# Editing a nanobody against a putative pterin-4-alpha-carbinolamine dehydratase

The target is a putative pterin-4-alpha-carbinolamine dehydratase from Pseudomonadota, possibly one domain of the full protein. The site is mainly a helix near its N-terminus, the following loop and part of a C-terminal helix.

Target sequence: MIHKLTSEERATQIAALHGWQAATGRDAIQRQFKFADFNEAFGFMTRVAIKAQEMDHHPEWFNVYDKVEITLSTHEANGVTERDIRLAAFIDSITA

Starting nanobody: QVQLQESGGGVVGPGGSLRLACAFSGRIDSSYNIAWFRQTPGEERDFVAAISLKGGITSYGDFVEGRFTITRDNAKNTVNLQMNFLKPEDTADYYCAALRIKSVLLPETYWGQGTQVTVSS

Predicted starting complex, target first:
Amino acid sequence: MIHKLTSEERATQIAALHGWQAATGRDAIQRQFKFADFNEAFGFMTRVAIKAQEMDHHPEWFNVYDKVEITLSTHEANGVTERDIRLAAFIDSITA
Amino acid sequence: QVQLQESGGGVVGPGGSLRLACAFSGRIDSSYNIAWFRQTPGEERDFVAAISLKGGITSYGDFVEGRFTITRDNAKNTVNLQMNFLKPEDTADYYCAALRIKSVLLPETYWGQGTQVTVSS
Repeated sequence: MIHKLTSEERATQIAALHGWQAATGRDAIQRQFKFADFNEAFGFMTRVAIKAQEMDHHPEWFNVYDKVEITLSTHEANGVTERDIRLAAFIDSITA
Repeated sequence: QVQLQESGGGVVGPGGSLRLACAFSGRIDSSYNIAWFRQTPGEERDFVAAISLKGGITSYGDFVEGRFTITRDNAKNTVNLQMNFLKPEDTADYYCAALRIKSVLLPETYWGQGTQVTVSS
């Protein structure tokens, strides 16, 4: 059974990540990215997609040209879990 | 040994400004983030702001609404929190913390002793 992080656990994890923030009105974390062009944005998304499939845990995301927005939450827990944090940490590792 | 020391707290009127500083030991390397949390009695600590020591990537709590700015000075091993347009609801104990991901459940975390900020009308 997957456990939803408490508010304090989530806050501590957000503080330990890079550039992630709590989503307004929802138990989720979000980060916005801007790249030099669409190729860089899509390449980044491709790397995230491969990891997400490996984890069987996929982001909610939005892309327009050089911008990507990623939202992480675990639907079955209705909130942020360790799966979201693990994917966020991976994303941090591939974005300087 | 990791130690963090907060300074800069005090009493200010609504709309005023304060600058908090967090001095940390040199044993904290670039793999850490430095963050500010705040707490009122009987409540959980609220996330205020964080900055990565590598790359200077910042994040802010929702209630900040652009009023606070976190910055780093790696040469002096300090992180500052510039707080502008302060409101009575910003009254709290402010804690500096050093954090890095070691476990998905429990980041490695070191806390300072706290500094009081009071915004009174």

Numbering runs sequentially along each chain, not by an antibody scheme. All structures and outcomes here are model predictions, untested by experiment. Each trial edits the parent sequence, meaning the best nanobody so far.

## 1. What does I101R do?

In the binder's CDR3, Ile101 rests against target Ala16.

Result: The predicted effect is positive, and I101R enters the parent sequence. Arg101 hydrogen-bonds to the side chain and backbone of target Gln13 and touches Leu17. Its long reach and polar tip probably outweigh the loss of binder Val104's backbone bond to Gln13.

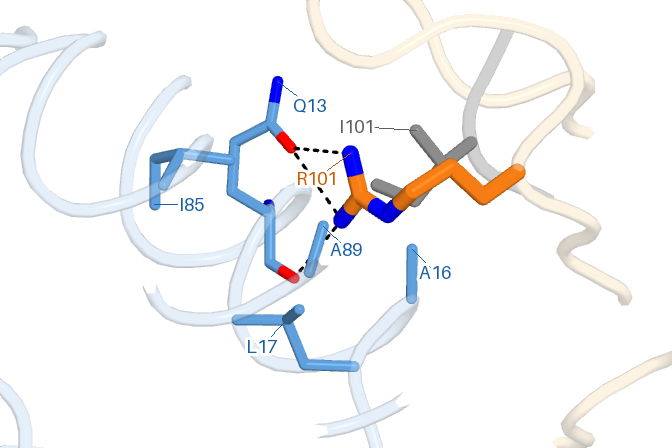
I101R beside target Gln13, Ala16 and Leu17, with the old side chain gray, the new one orange and target residues blue. Only one of the repeated predictions is pictured each time, with dashes for its possible hydrogen bonds; the text counts only contacts that most of the models share.

## 2. What happens with R101Y?

Binder Arg101 bonds to target Gln13 and contacts Leu17.

Result: The edit has a negative predicted effect. Tyrosine lies against target Ile85 and Ala89 instead, and binder Leu105 leaves target Glu82. The new nonpolar contacts seem a poor trade for the hydrogen bonds.

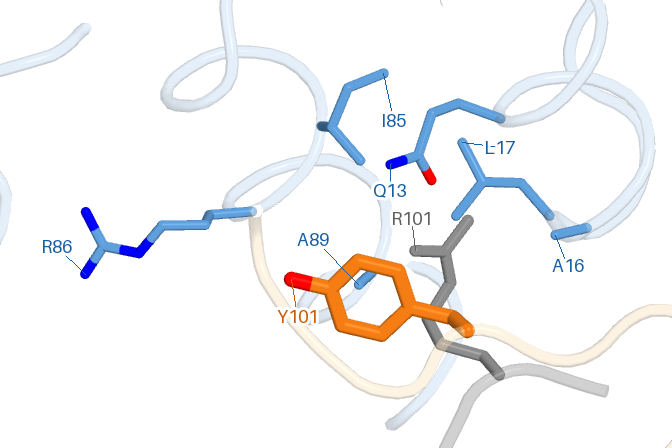
R101Y with target Gln13, Leu17, Ile85 and Ala89.

## 3. How does S59Y fare?

Ser59, in CDR2, sits against target Gly19.

Result: The predicted effect is strongly negative. Tyrosine touches target Ile14 and Gly19 and bonds to the backbone of Ala15 and Leu17, while binder Asn33 loses its bond to target His18. The added contacts do not explain the drop, though the ring may crowd this loop.

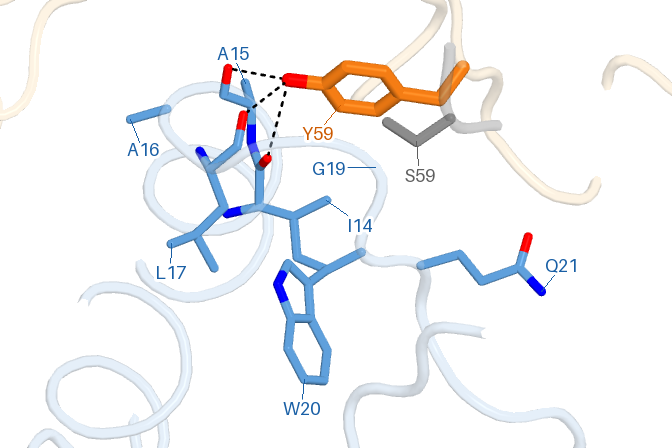
S59Y with target Ile14, Ala15, Leu17 and Gly19.

## 4. What follows from N33V?

Asn33, in CDR1, hydrogen-bonds to target His18 and the backbone of Ala15 and Leu17.

Result: A large negative effect is predicted. Valine only grazes these residues, and binder Leu105 loses contact with target Glu82. Backbone groups exposed at a helix end favor polar partners, which probably makes an amide more suitable than a hydrocarbon.

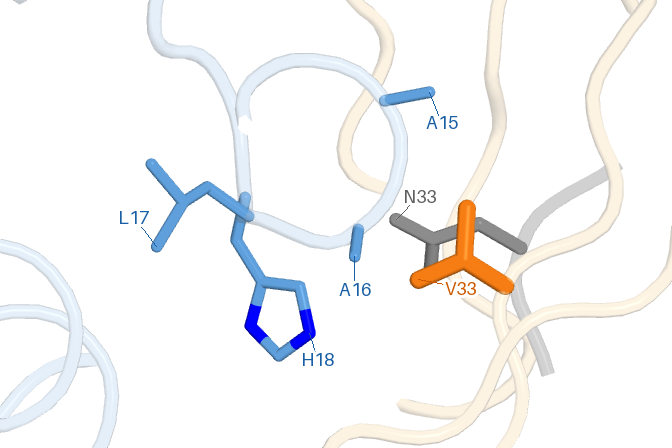
N33V with target Ala15, Ala16, Leu17 and His18.

## 5. What do L99V and L105R do together?

In CDR3, Leu99 covers target Ala15 and Ala16. Leu105 touches target Glu82 and bonds through its backbone to Gln13.

Result: The predicted effect is neutral, so the parent sequence stands. Valine still covers both alanines, while arginine keeps the backbone bond and forms a salt bridge with Glu82. Binder Val104 regains its Gln13 bond and shifts from target Arg86 to Glu82. The edits may each matter little, or may cancel.

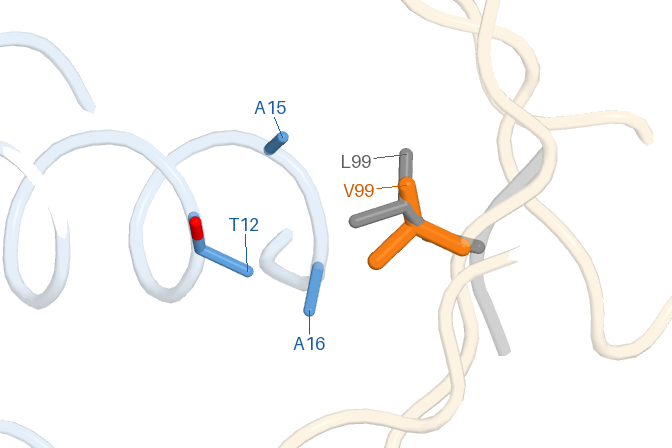
L99V with target Thr12, Ala15 and Ala16.

## 6. How does L105N fare?

Binder Leu105 meets target Glu82 with its side chain and Gln13 with its backbone.

Result: In the prediction, the effect is negligible. Asparagine retains only a faint contact with Gln13, suggesting that this position contributes little.

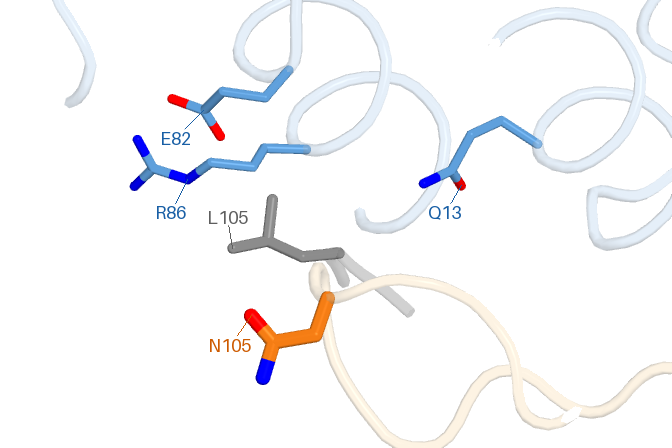
L105N with target Gln13, Glu82 and Arg86.

## 7. What happens with L105D?

An acid replaces the same binder leucine beside target Gln13 and Glu82.

Result: Again the predicted effect is neutral. Aspartate keeps the backbone bond to Gln13 but brings a negative charge near Glu82. Exposure to solvent may soften the repulsion.

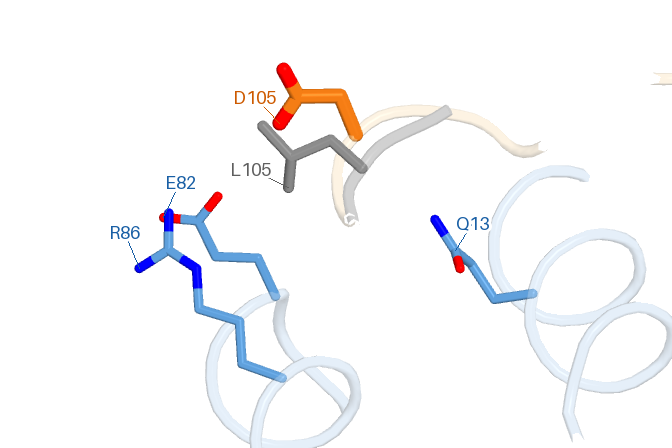
L105D with target Gln13, Glu82 and Arg86.

## 8. What do S52A and I57R do together?

Ser52 and Ile57, both in CDR2, lie against target His18.

Result: For the pair, the predicted effect is negative. Alanine hardly reaches His18. Arginine touches target His18, Gly19 and Arg31 and bonds to the backbone of Ala96, while binder Leu105 gains target Ile85. Thinner contact at position 52 or repulsion from Arg31 could be responsible; the trial cannot separate them.

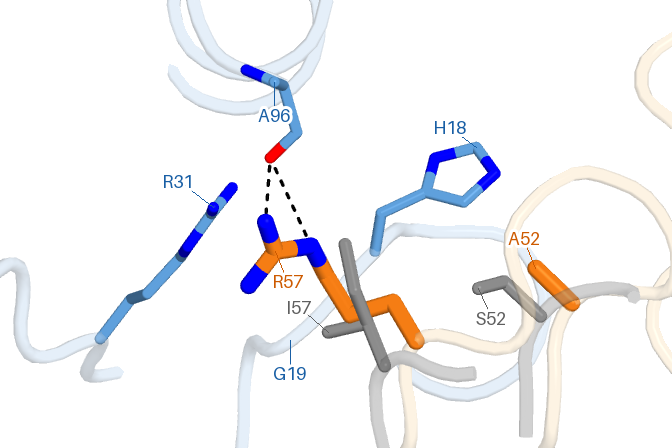
S52A and I57R with target His18, Gly19, Arg31 and Ala96.

## 9. What follows from L105Y with L106A?

Binder Leu105 contacts target Gln13 and Glu82, while its CDR3 neighbor Leu106 only brushes Gln13.

Result: The predicted effect is neutral. Tyrosine keeps the backbone bond but loses Glu82, and alanine stays marginal. Neither side chain appears central to the interface.

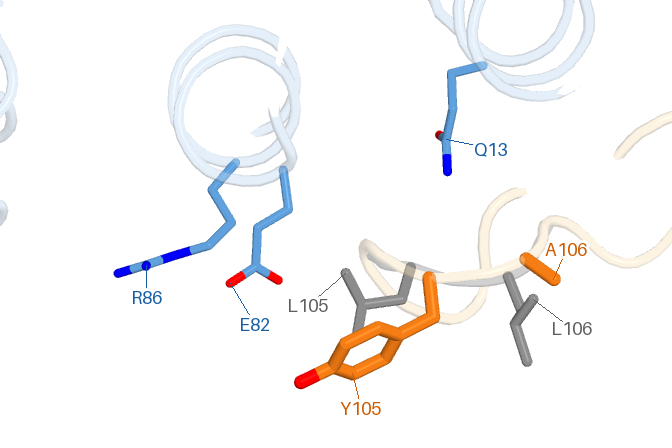
L105Y and L106A with target Gln13, Glu82 and Arg86.

## 10. How does R101N fare?

Binder Arg101 reaches target Leu17 and bonds to Gln13.

Result: This edit's predicted effect is negative. Asparagine makes only glancing contacts and loses the Gln13 bonds. Although polar, it is probably too short.

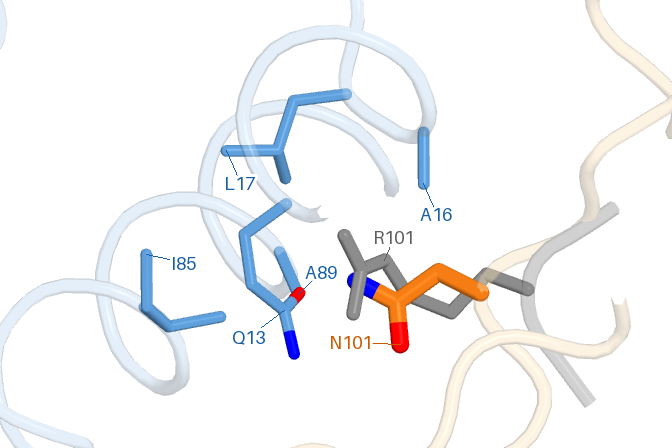
R101N with target Gln13, Ala16, Leu17, Ile85 and Ala89.

## 11. What do I57V and T109S do together?

Binder Ile57 leans on target His18, and Thr109, in CDR3, skims target Thr12.

Result: Together they have a negative predicted effect. Valine still touches His18, while serine has no lasting target contact. Each edit removes a little surface, but the contacts do not reveal which matters.

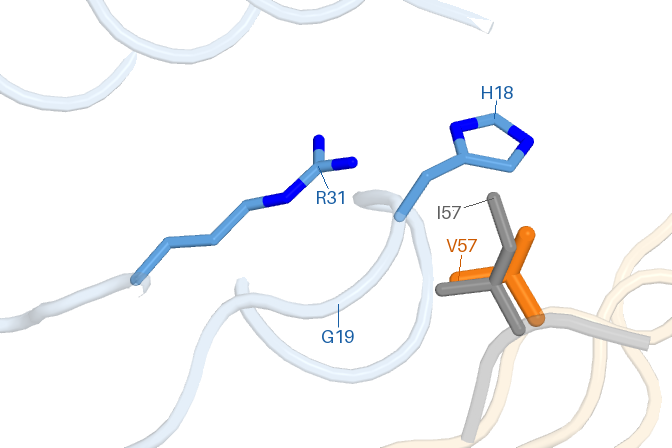
I57V with target His18, Gly19 and Arg31.

## 12. What happens with L99I?

Binder Leu99 lies over target Ala15 and Ala16.

Result: The predicted effect is neutral. Isoleucine covers the same alanines, which seem to accept either aliphatic shape. Binder Arg101 gains target Ala16, and binder Leu105 gains target Ile85 and Arg86, without evident benefit.

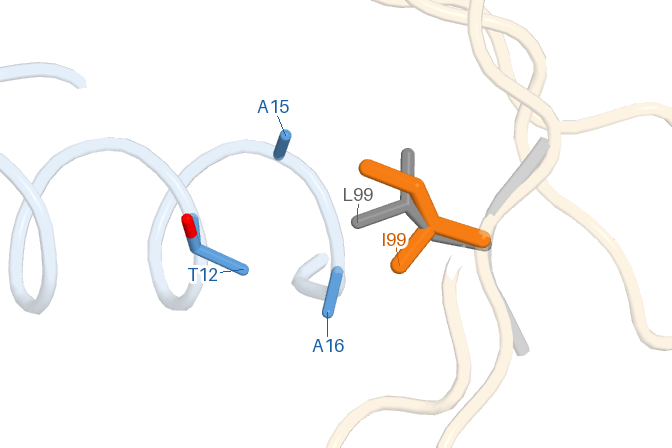
L99I with target Thr12, Ala15 and Ala16.

## 13. What follows from R101I with L105Y?

Binder Arg101 contacts target Gln13 and Leu17, and binder Leu105 contacts Gln13 and Glu82.

Result: A negative effect is predicted. Isoleucine touches target Ala16 and Leu17 but cannot bond to Gln13. Tyrosine preserves leucine's contacts, and binder Asn33 gains contact with Ala16. Losing arginine is the likelier cause, since trial 1 compares the two residues at 101 directly.

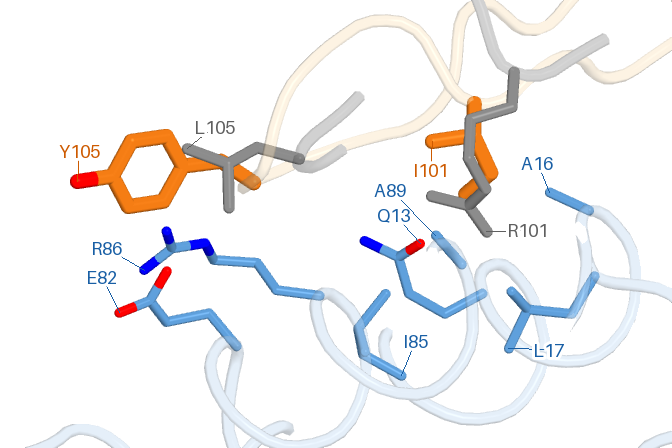
R101I and L105Y with target Gln13, Ala16, Leu17 and Glu82.

## 14. What does S52T do?

Binder Ser52 rests against target His18.

Result: The predicted effect is positive, and S52T joins the parent sequence. Threonine keeps this contact, although binder Asn33 loses its bond to His18. The extra methyl group may fit the ring better, but the contacts alone do not explain the gain.

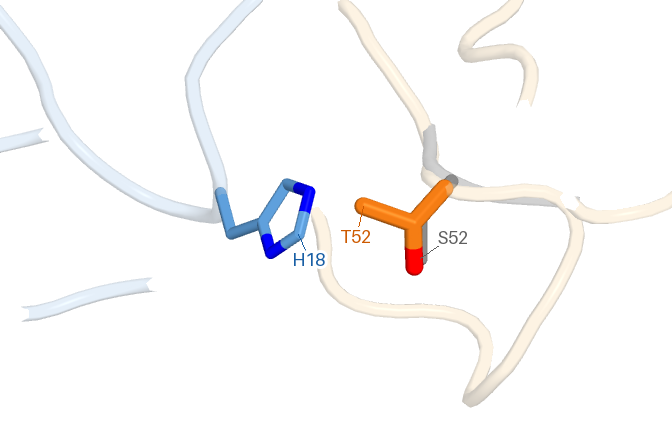
S52T with target His18.

## 15. What do P107I and T109S do together?

In CDR3, Pro107 touches target Gln13 and Ala16, while Thr109 lightly meets target Thr12.

Result: The pair has a positive predicted effect, and both edits enter the parent sequence. Isoleucine adds Thr12 to proline's contacts, while serine makes no stable contact. Binder Asn33, Ala50 and Leu105 gain contacts with target Ala16, Ala15 and Gln13, respectively. Fuller coverage of the helix is a plausible reason, though neither edit is tested alone.

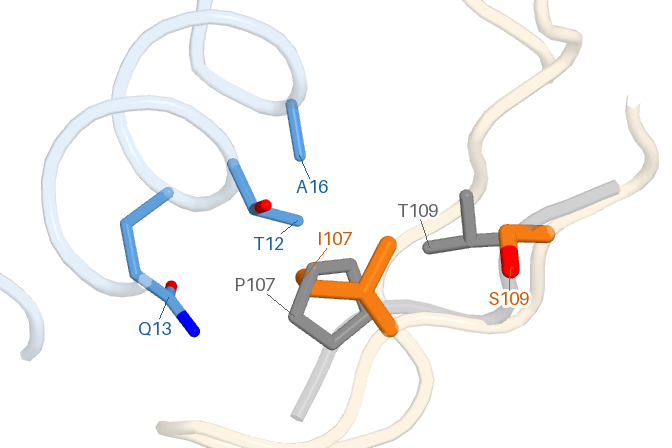
P107I and T109S with target Thr12, Gln13 and Ala16.

## 16. How does R101W fare?

Binder Arg101 still bonds to target Gln13 and touches Leu17.

Result: Here the predicted effect is strongly negative. Tryptophan contacts target Gln13, Ala16, Leu17 and Ile85 without hydrogen bonds. Binder Phe47 and Ile57 lose target Ile14 and His18, and binder Ser59 trades a bond to target Trp20's backbone for contact with Gln21. The bulky ring may shift the whole nanobody.

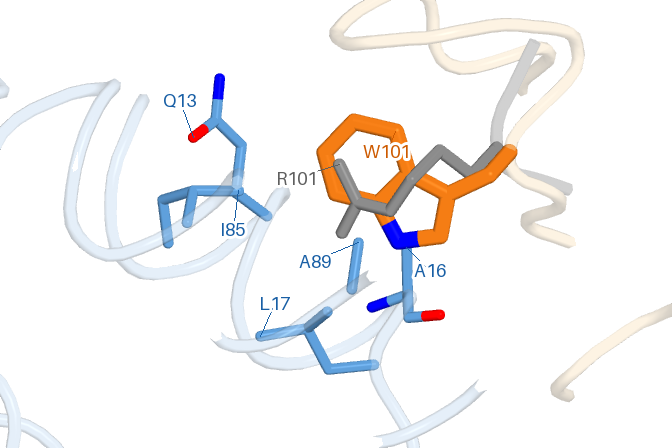
R101W with target Gln13, Ala16, Leu17 and Ile85.

## 17. What happens with L99R?

Binder Leu99 covers target Ala15 and Ala16.

Result: The predicted effect is strongly negative. The nanobody cannot be placed reliably on the target, so its new contacts are unknown. A long, charged side chain probably suits this small nonpolar patch poorly.

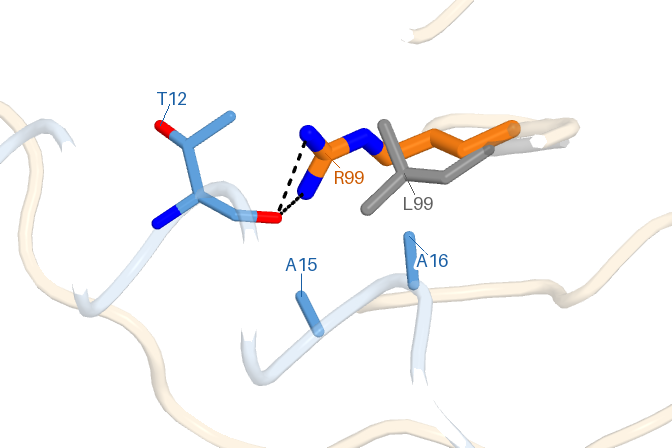
L99R with target Thr12, Ala15 and Ala16.

## The final design and what the target favors

The best design comes from trial 15 and carries S52T, I101R, P107I and T109S. It is predicted to be far better than the start, with a confidently modelled interface.

Final nanobody: QVQLQESGGGVVGPGGSLRLACAFSGRIDSSYNIAWFRQTPGEERDFVAAITLKGGITSYGDFVEGRFTITRDNAKNTVNLQMNFLKPEDTADYYCAALRRKSVLLIESYWGQGTQVTVSS

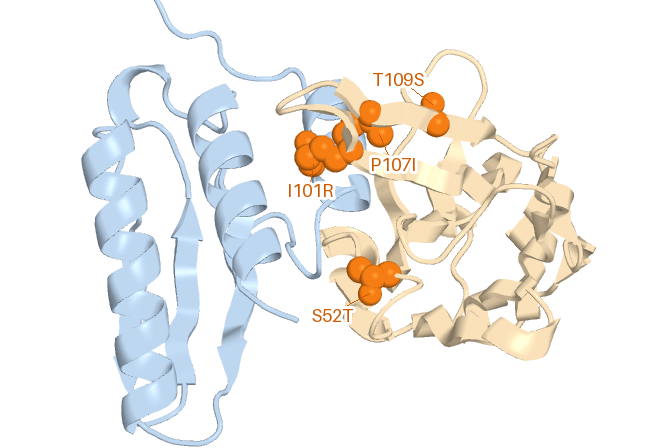
The final complex, with the target pale blue, the binder pale orange and changed side chains as orange spheres.

The predictions favor nonpolar cover for the target helix from Ala11 to Ala16. Binder framework residues Phe37 and Phe47 supply it, along with Ala50, Leu99 and Ile107. Position 99 tolerates isoleucine, and valine in a paired edit, while isoleucine at 107 has support only alongside Ser109.

Two polar binder residues appear to anchor the interface: Arg101, reaching target Gln13, and Asn33, bonding to the target backbone from Ala15 to Leu17. Around target His18 and Gly19, the predictions favor modest side chains, namely Thr52, Ile57 and Ser59. Binder position 105 accepts varied size and charge.

The predictions argue against aromatic, short or purely nonpolar replacements at 101, valine at 33, tyrosine at 59 and arginine at 99. Arginine at 57, near target Arg31, is also suspect. At this site, additional contacts alone are a poor guide to predicted improvement.